# Fitting a nanobody to a helical repeat protein

A surface that mixes hydrophobic side chains with acidic ones poses a double problem: a binder must cover the greasy parts without stranding charges away from water. The helical site on this tetratricopeptide repeat protein from Actinomyces israelii was such a surface.

Target sequence: MFNSSHTKMAGCHVNAGWALGVLGRFEEALTEYREALDIYRKLPNVDQDRGDCLLRVGSVLYRDGRFEGARESYCKALEVYRRLKGAEGRQVVCLVNIGTVQVMLDRYAEALASWGEALEVYRRVGDGQEDQGDCLEEGMRELRDAMRSHEEDAR

Starting nanobody: QVQLVESGGGLVQAGGSLTLSCVASGRSIRLFNMGWFRQAPGKEREFVAAISGISGSTNYADSVKGRFTISRDDAKNTVYLQMNSLKPEETAVYYCAAIVRLGRYRSANNYDYWGQGTQVTVSS

This is the structural model for those sequences.
Amino acid sequence: MFNSSHTKMAGCHVNAGWALGVLGRFEEALTEYREALDIYRKLPNVDQDRGDCLLRVGSVLYRDGRFEGARESYCKALEVYRRLKGAEGRQVVCLVNIGTVQVMLDRYAEALASWGEALEVYRRVGDGQEDQGDCLEEGMRELRDAMRSHEEDAR
Amino acid sequence: QVQLVESGGGLVQAGGSLTLSCVASGRSIRLFNMGWFRQAPGKEREFVAAISGISGSTNYADSVKGRFTISRDDAKNTVYLQMNSLKPEETAVYYCAAIVRLGRYRSANNYDYWGQGTQVTVSS
């Protein structure tokens, strides 16, 4: 009963945060998500919910152009998901988002490493869509080519 | 942040040709996948064409394949859509879009940056 009531309360904050994020009210969205995270910190067996909330915080920060904060929140979500059985799909989402933020921070080698790990995770569990793995491989090859051209232009 | 500005829209006779341009500012588009979408009145925004980052790999909606050509000029930070043999049902607002994220090119929901759109009207 106690856990059910607090979990529902945290869920309300998450729903409010999502709606505020859709409206572009980013600081208000972050306030709601932080309230949800405060509740989850006090509850057992909510690691997936906590990870999912951290992922949403990262996405709001990314949309607001706060890339370093977005990367930090995505990394926290990834840490949570790595400890969870069966959360490999969420790990892939985190790693793709981390790499995307790293591109926006001009950290191209790190982005390739993050996306490379995403591909490896995807392929280990991949009873899914084979074209998703091929798209990731193609995108990584393209990023390597872009990095070579970018480096040459900067010389 | 990336800003995208489309141009080149206008009125054209059925069977005619038109070239759309999308000029980006704020960042180089070299690392971005670029797409064109269109939206007719009362309809959902639909995929037209996409061109991948540096490799230039292209993807087209079946309805435009063979008639439309997407291209990019990274030195000018610009993406083009050459539209040939235009049909009246292709009347729509055409939008340029950009995404860094790896994934499917065809879904509008995956694109992070959008232009304001340019009107294309194809008369009978």
């Amino acid at each position: 009963m106690f856990n059910s009531s607090h979990t529902k309360m945290a869920g309300c904050h998450v729903n409010a945060g999502w709606a505020l994020g859709v409206l572009g009210r980013f600081e208000e969205a972050l306030t709601e998500y932080r309230e949800a995270l405060d509740i989850y910190r006090k509850l057992p067996n909510v690691d997936q919910d906590r990870g999912d909330c951290l992922l949403r915080v990262g996405s709001v920060l990314y949309r607001d152009g706060r890339f370093e904060g977005a990367r930090e929140s995505y990394c926290k979500a990834l840490e949570v998901y790595r400890r969870l059985k069966g959360a490999e799909g969420r790990q892939v989402v985190c790693l793709v988002n981390i790499g995307t933020v790293q591109v926006m921070l001009d950290r191209y080698a790190e982005a390739l490493a993050s996306w490379g790990e995403a591909l490896e995770v995807y392929r280990r569990v991949g009873d899914g869509q084979e074209d998703q793995g091929d798209c990731l491989e193609e995108g990584m090859r393209e990023l390597r080519d872009a990095m070579r051209s970018h480096e040459e232009d900067a010389r | 942040q990336v800003q995208l500005v489309e141009s080149g829209g206008g009125l054209v006779q059925a069977g005619g040709s038109l070239t759309l341009s999308c000029v980006a500012s704020g960042r180089s588009i070299r690392l971005f996948n670029m797409g064109w979408f269109r939206q007719a009145p009362g309809k959902e925004r639909e995929f037209v064409a996409a061109i991948s980052g540096i490799s230039g790999s292209t993807n087209y909606a079946d309805s435009v394949k063979g008639r439309f050509t997407i291209s990019r000029d990274d030195a000018k930070n610009t993406v083009y859509l050459q539209m040939n043999s235009l049909k009246p049902e292709e009347t729509a607002v055409y939008y340029c879009a950009a995404i860094v994220r790896l994934g499917r090119y065809r879904s509008a929901n995956n694109y992070d940056y959008w232009g304001q759109g340019t009107q294309v009207t194809v008369s009978s």

Every structure and every verdict on binding came from computation, not measurement. Residues are numbered sequentially along each chain, not by an antibody scheme. All mutations were in the nanobody, and each mutant was built on the best design so far, the parent sequence.

## Mutant 1

The mutations were R to N at position 27 and S to Y at position 55. In CDR1, R27 had formed a salt bridge with target D106 and hydrogen bonds to the backbone of target V103 and M104. In CDR2, S55 had hydrogen-bonded to target E142.

On this prediction, the pair would make binding far weaker. No reliable pose emerged. Asparagine was probably too short to replace arginine and lacked its charge, although tyrosine's bulk may also have mattered.

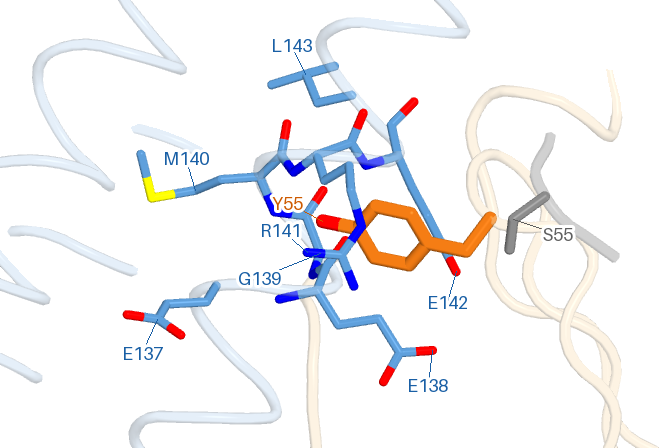
S to Y at position 55, overlaid on the parent's pose near target E142, with the old side chain gray, the new one orange and target residues blue. Here and below, any dashes link polar atoms that lie close in one sampled model; some don't hold up in repeat predictions, and the text doesn't count them.

## Mutant 2

This mutant combined R to E at position 30, S to V at position 52 and V to S at position 100. R30 had paired with target D153, S52 had hydrogen-bonded to target E142, and V100 in CDR3 had rested against target T100, V103 and W115.

The model suggested that these mutations left affinity far lower than before. The nanobody could not be placed with confidence. Charge repulsion, a lost hydrogen bond and poorer hydrophobic packing were all possible causes.

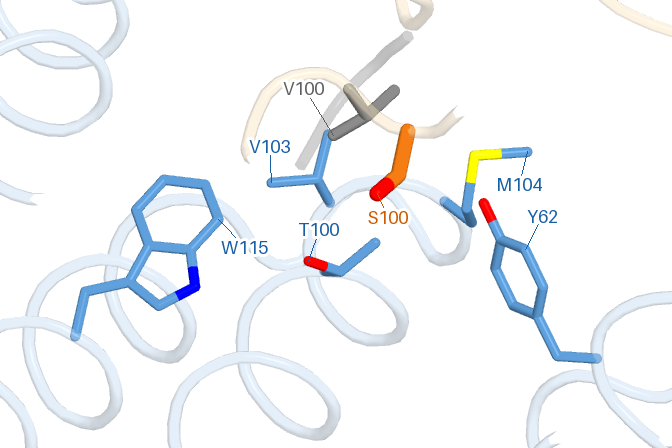
V to S at position 100, with target T100, V103 and W115.

## Mutant 3

Three neighbours changed: G to Y at position 53, I to R at position 54 and S to N at position 55. The G53 backbone and S55 had hydrogen-bonded to target E142, while I54 had touched target A146.

The predicted interface was plausibly about as stable as before, and the parent sequence was retained. Y53 hydrogen-bonded to the backbone of target G139 and L143, and R54 paired with target D145, but N55 made no lasting contact. Gains and losses may have cancelled.

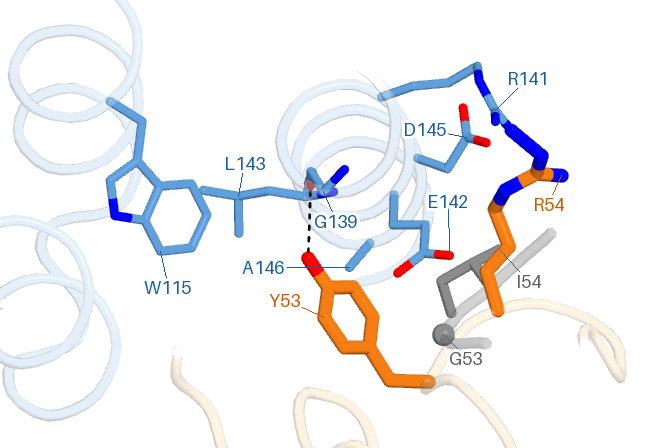
G to Y at position 53 and I to R at position 54, with target E142, L143 and D145.

## Mutant 4

Next came S to Y at position 52 and S to L at position 57. S52 had hydrogen-bonded to target E142, whereas S57 had only grazed target E138.

Once these were made, the modelled interaction was severely undermined. No dependable pose remained, perhaps because tyrosine could not fit where serine had.

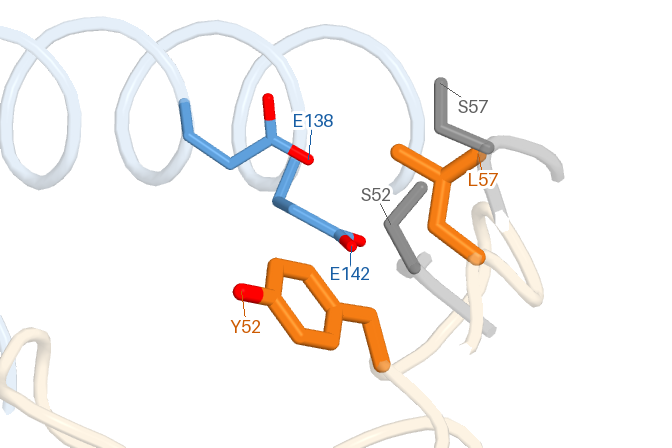
S to Y at position 52 and S to L at position 57, with target E138 and E142.

## Mutant 5

Here F to N at position 32 accompanied D to S at position 112. F32 had brushed target M104, and D112 had hydrogen-bonded to target Y62.

On this prediction, the mutations would make binding much weaker. The binding geometry became uncertain, and the modest original contacts did not readily explain so large a loss.

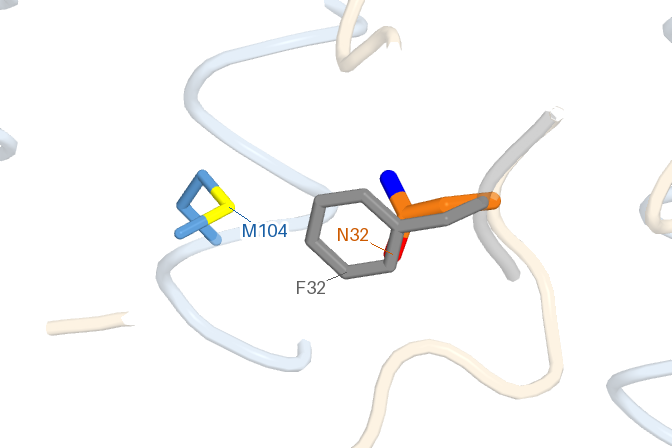
F to N at position 32, overlaid on the parent's pose beside target M104.

## Mutant 6

The mutations were R to S at position 30 and D to M at position 112, whose original side chains had engaged target D153 and Y62, respectively.

The model suggested that the pair left affinity much lower. It gave no trustworthy complex, and the loss of either polar contact could have contributed.

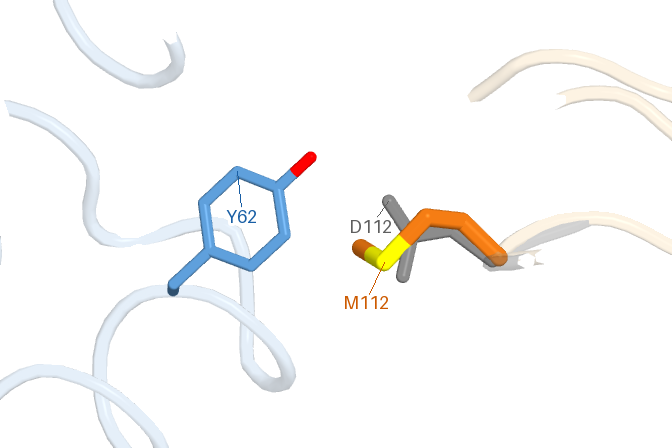
D to M at position 112, overlaid on the parent's pose beside target Y62.

## Mutant 7

This mutant carried I to L at position 54 and L to N at position 102. I54 had touched target A146, and L102 had nestled against target W115, L136 and G139.

The computed interface was plausibly far less stable, with no settled pose. A polar amide in a hydrophobic patch seemed a likelier cause than the conservative exchange at 54, though neither was tested alone.

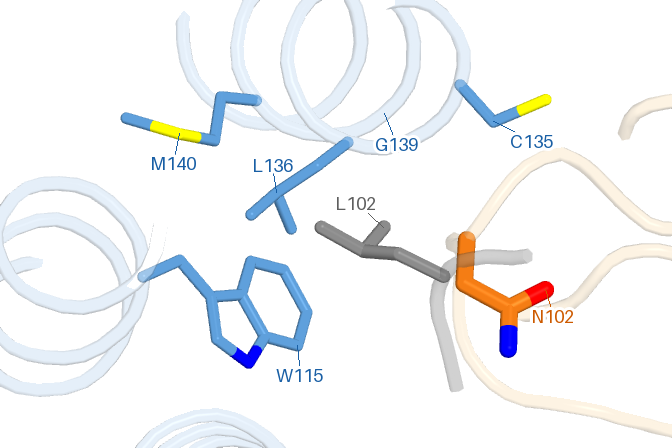
L to N at position 102, with target W115, L136 and G139.

## Mutant 8

R to S at position 30 returned, now with S to Y at position 57. R30 had paired with target D153, and S57 had skimmed target E138.

With both made, the predicted interaction was badly undermined and the pose unresolved. Like mutants 2 and 6, this one lacked R30, which suggested, without proving, that its salt bridge mattered.

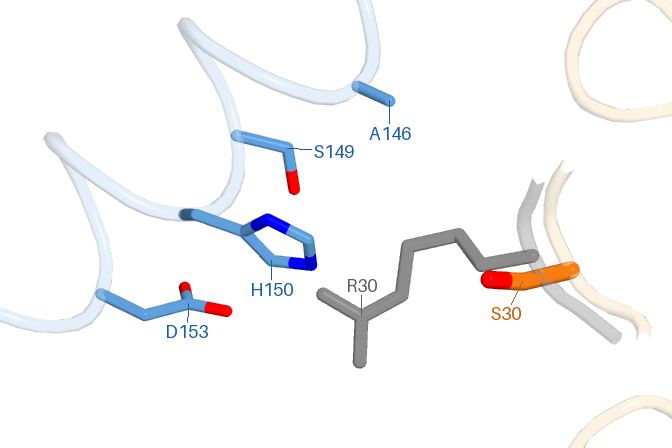
R to S at position 30, with target S149, H150 and D153.

## Mutant 9

The mutations were I to V at position 54, V to K at position 100 and L to P at position 102. I54 had met target A146, while V100 and L102 had both contacted target W115.

On this prediction, the trio would weaken binding greatly. No convincing arrangement appeared. Lysine may have brought charge into a nonpolar patch, and proline may have distorted CDR3.

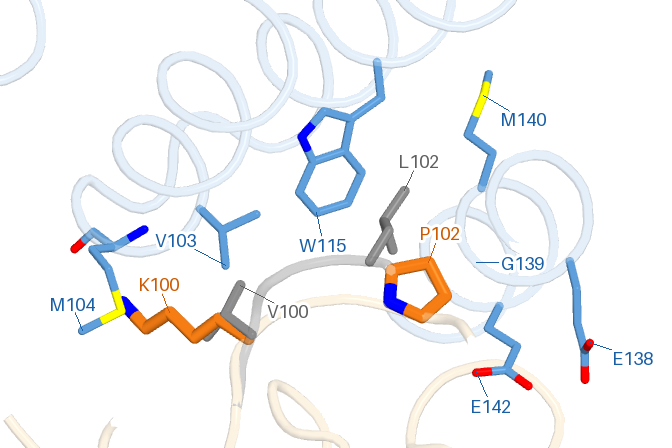
V to K at position 100 and L to P at position 102, overlaid on the parent's pose near target V103, W115 and G139.

## Mutant 10

R to Y at position 27 was paired with F to I at position 32. R27 had held target D106 and the nearby backbone, while F32 had lightly touched target M104.

The model suggested that affinity fell far below the parent's. The nanobody had no well-defined placement, possibly because position 27 had again lost its positive charge.

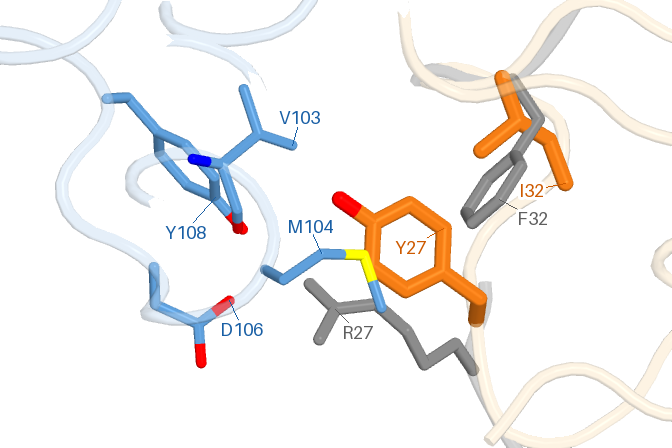
R to Y at position 27 and F to I at position 32, overlaid on the parent's pose near target M104 and D106.

## Mutant 11

This mutant combined S to R at position 57, R to I at position 101 and Y to W at position 113. R101 had leaned on target V96. S57 had scarcely reached target E138, and Y113 had just grazed target Y62 and M104.

The predicted interface was plausibly more stable, and this mutant became the parent sequence. I101 lay against target E142 and L143, and W113 against target Y62 and M104. Better packing probably outweighed two apparent costs: R57 sat near the like-charged target R141, and binder D112 lost its hydrogen bond to target Y62.

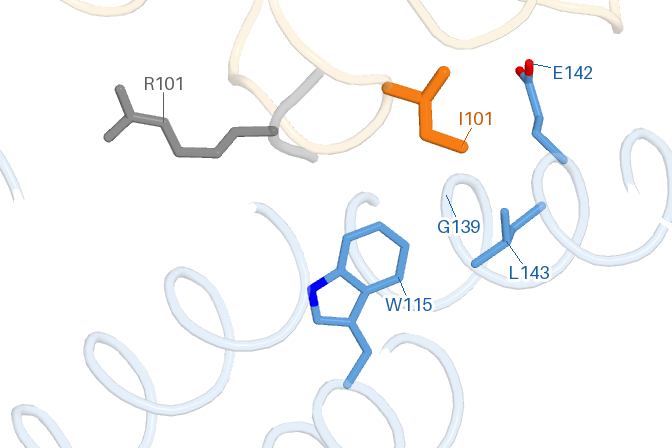
R to I at position 101, with the earlier binder overlaid on the new pose near target E142 and L143.

## Mutant 12

The mutations were L to I at position 31, R to N at position 104 and W to Y at position 113. L31 had touched target V103, Y108 and A146, R104 had paired with target D131, and W113 had covered target Y62 and M104.

Once these were made, the modelled interaction was undermined, so the parent sequence stood. I31 kept only target V103, Y113 kept only target M104, and N104 had no steady partner. These losses apparently outweighed the restored hydrogen bond from binder D112.

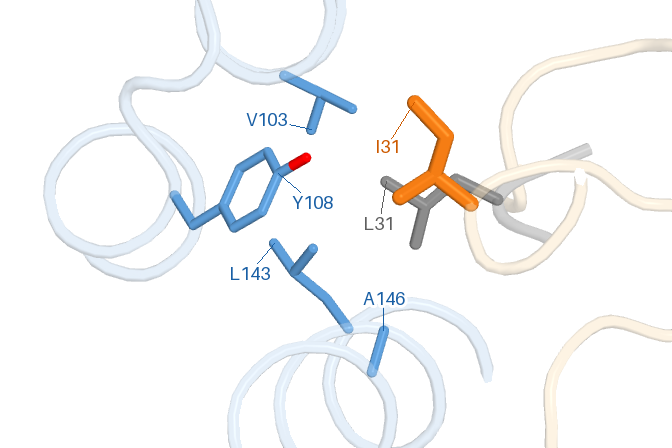
L to I at position 31, with target V103, Y108 and A146.

## Mutant 13

Here R to Y at position 30 accompanied V to H at position 100. R30 had engaged target S149 and D153, and V100 had sat among target T100, V103, M104 and W115.

On this prediction, the pair would make binding far weaker. No credible pose was found. Either the missing salt bridge or the larger, more polar histidine could have been responsible.

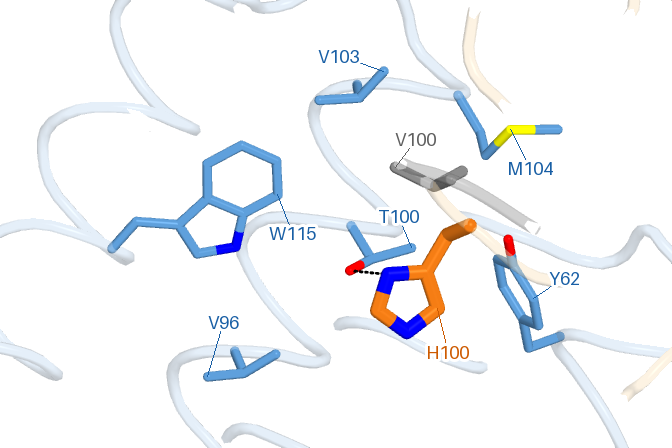
V to H at position 100, with target T100, V103, M104 and W115.

## Mutant 14

The mutations were I to Y at position 54 and L to I at position 102. The I54 side chain had contacted target D145 and A146, and L102 had contacted target W115, L136 and G139.

The model suggested that the pair left affinity higher than before, and both were carried forward. Y54 additionally reached target S149, while I102 kept leucine's partners. The ring's wider coverage may have helped, as may isoleucine's different shape.

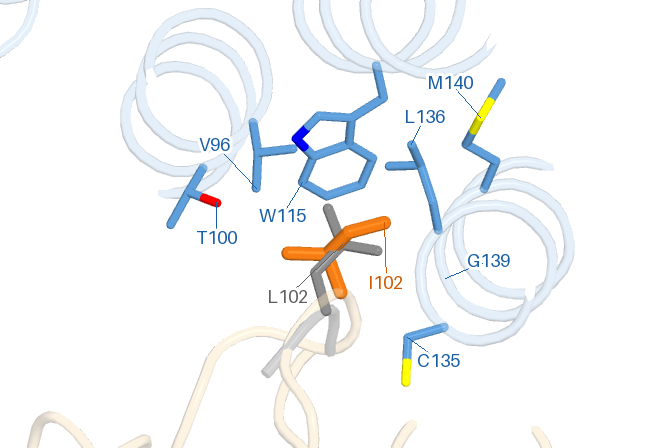
L to I at position 102, with target W115, L136 and G139.

## Mutant 15

R to K at position 27 was combined with L to F at position 31. R27 had engaged target D106 and the nearby backbone, and L31 had touched target V103, Y108 and L143.

The computed interface was plausibly more stable, making this the new parent sequence. K27 preserved arginine's contacts. F31 gave up target V103 but added target A146, M147 and H150, while binder R30 gained a hydrogen bond to target H150. Broader aromatic packing was the likely benefit, although the two mutations were not separated.

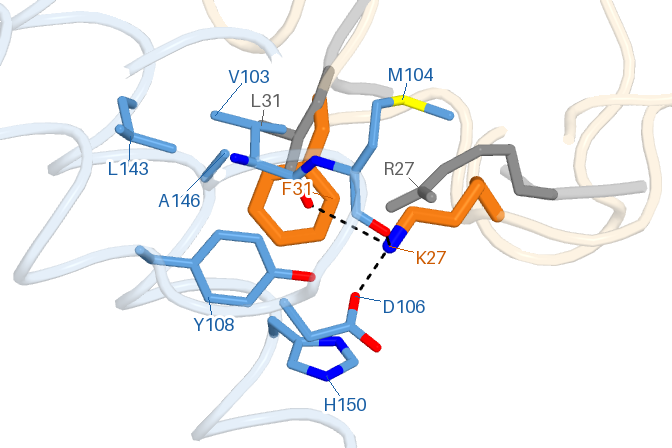
R to K at position 27 and L to F at position 31, with target D106, Y108, L143 and H150.

## What the predictions favored

The best design combined the mutations of mutants 11, 14 and 15. Its interface was modelled with confidence, and it was predicted to bind far better than the starting nanobody.

Final sequence: QVQLVESGGGLVQAGGSLTLSCVASGKSIRFFNMGWFRQAPGKEREFVAAISGYSGRTNYADSVKGRFTISRDDAKNTVYLQMNSLKPEETAVYYCAAIVIIGRYRSANNYDWWGQGTQVTVSS

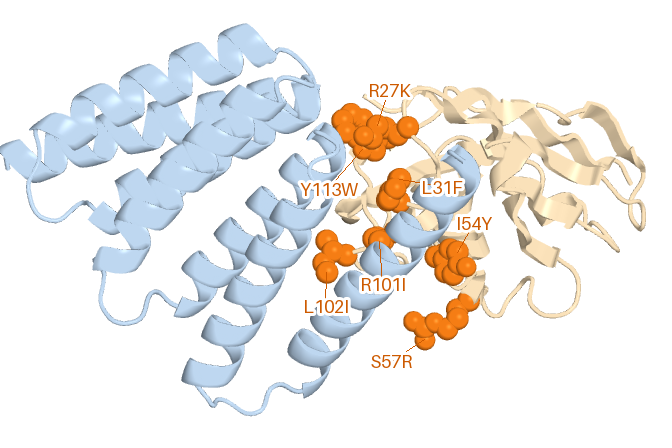
The final complex, with the target pale blue, the binder pale orange and side chains that differ from the start as orange spheres.

The predictions favored aliphatic side chains at binder positions 100 to 102, covering target V103, W115, L136 and L143. Around these, they favored aromatic rings: F31 against target Y108 and H150, Y54 along target D145 to S149, and W113 against target Y62, F67 and M104. Positive charges at binder positions 27 and 30 complemented target D106 and D153, and R57 finally paired with target E138.

The predictions argued against removing the charge at 27 or 30, placing polar residues at 100 or 102 or proline at 102, and replacing S52, F32 or D112. Because every mutant carried several mutations, these preferences remained inferences from combinations.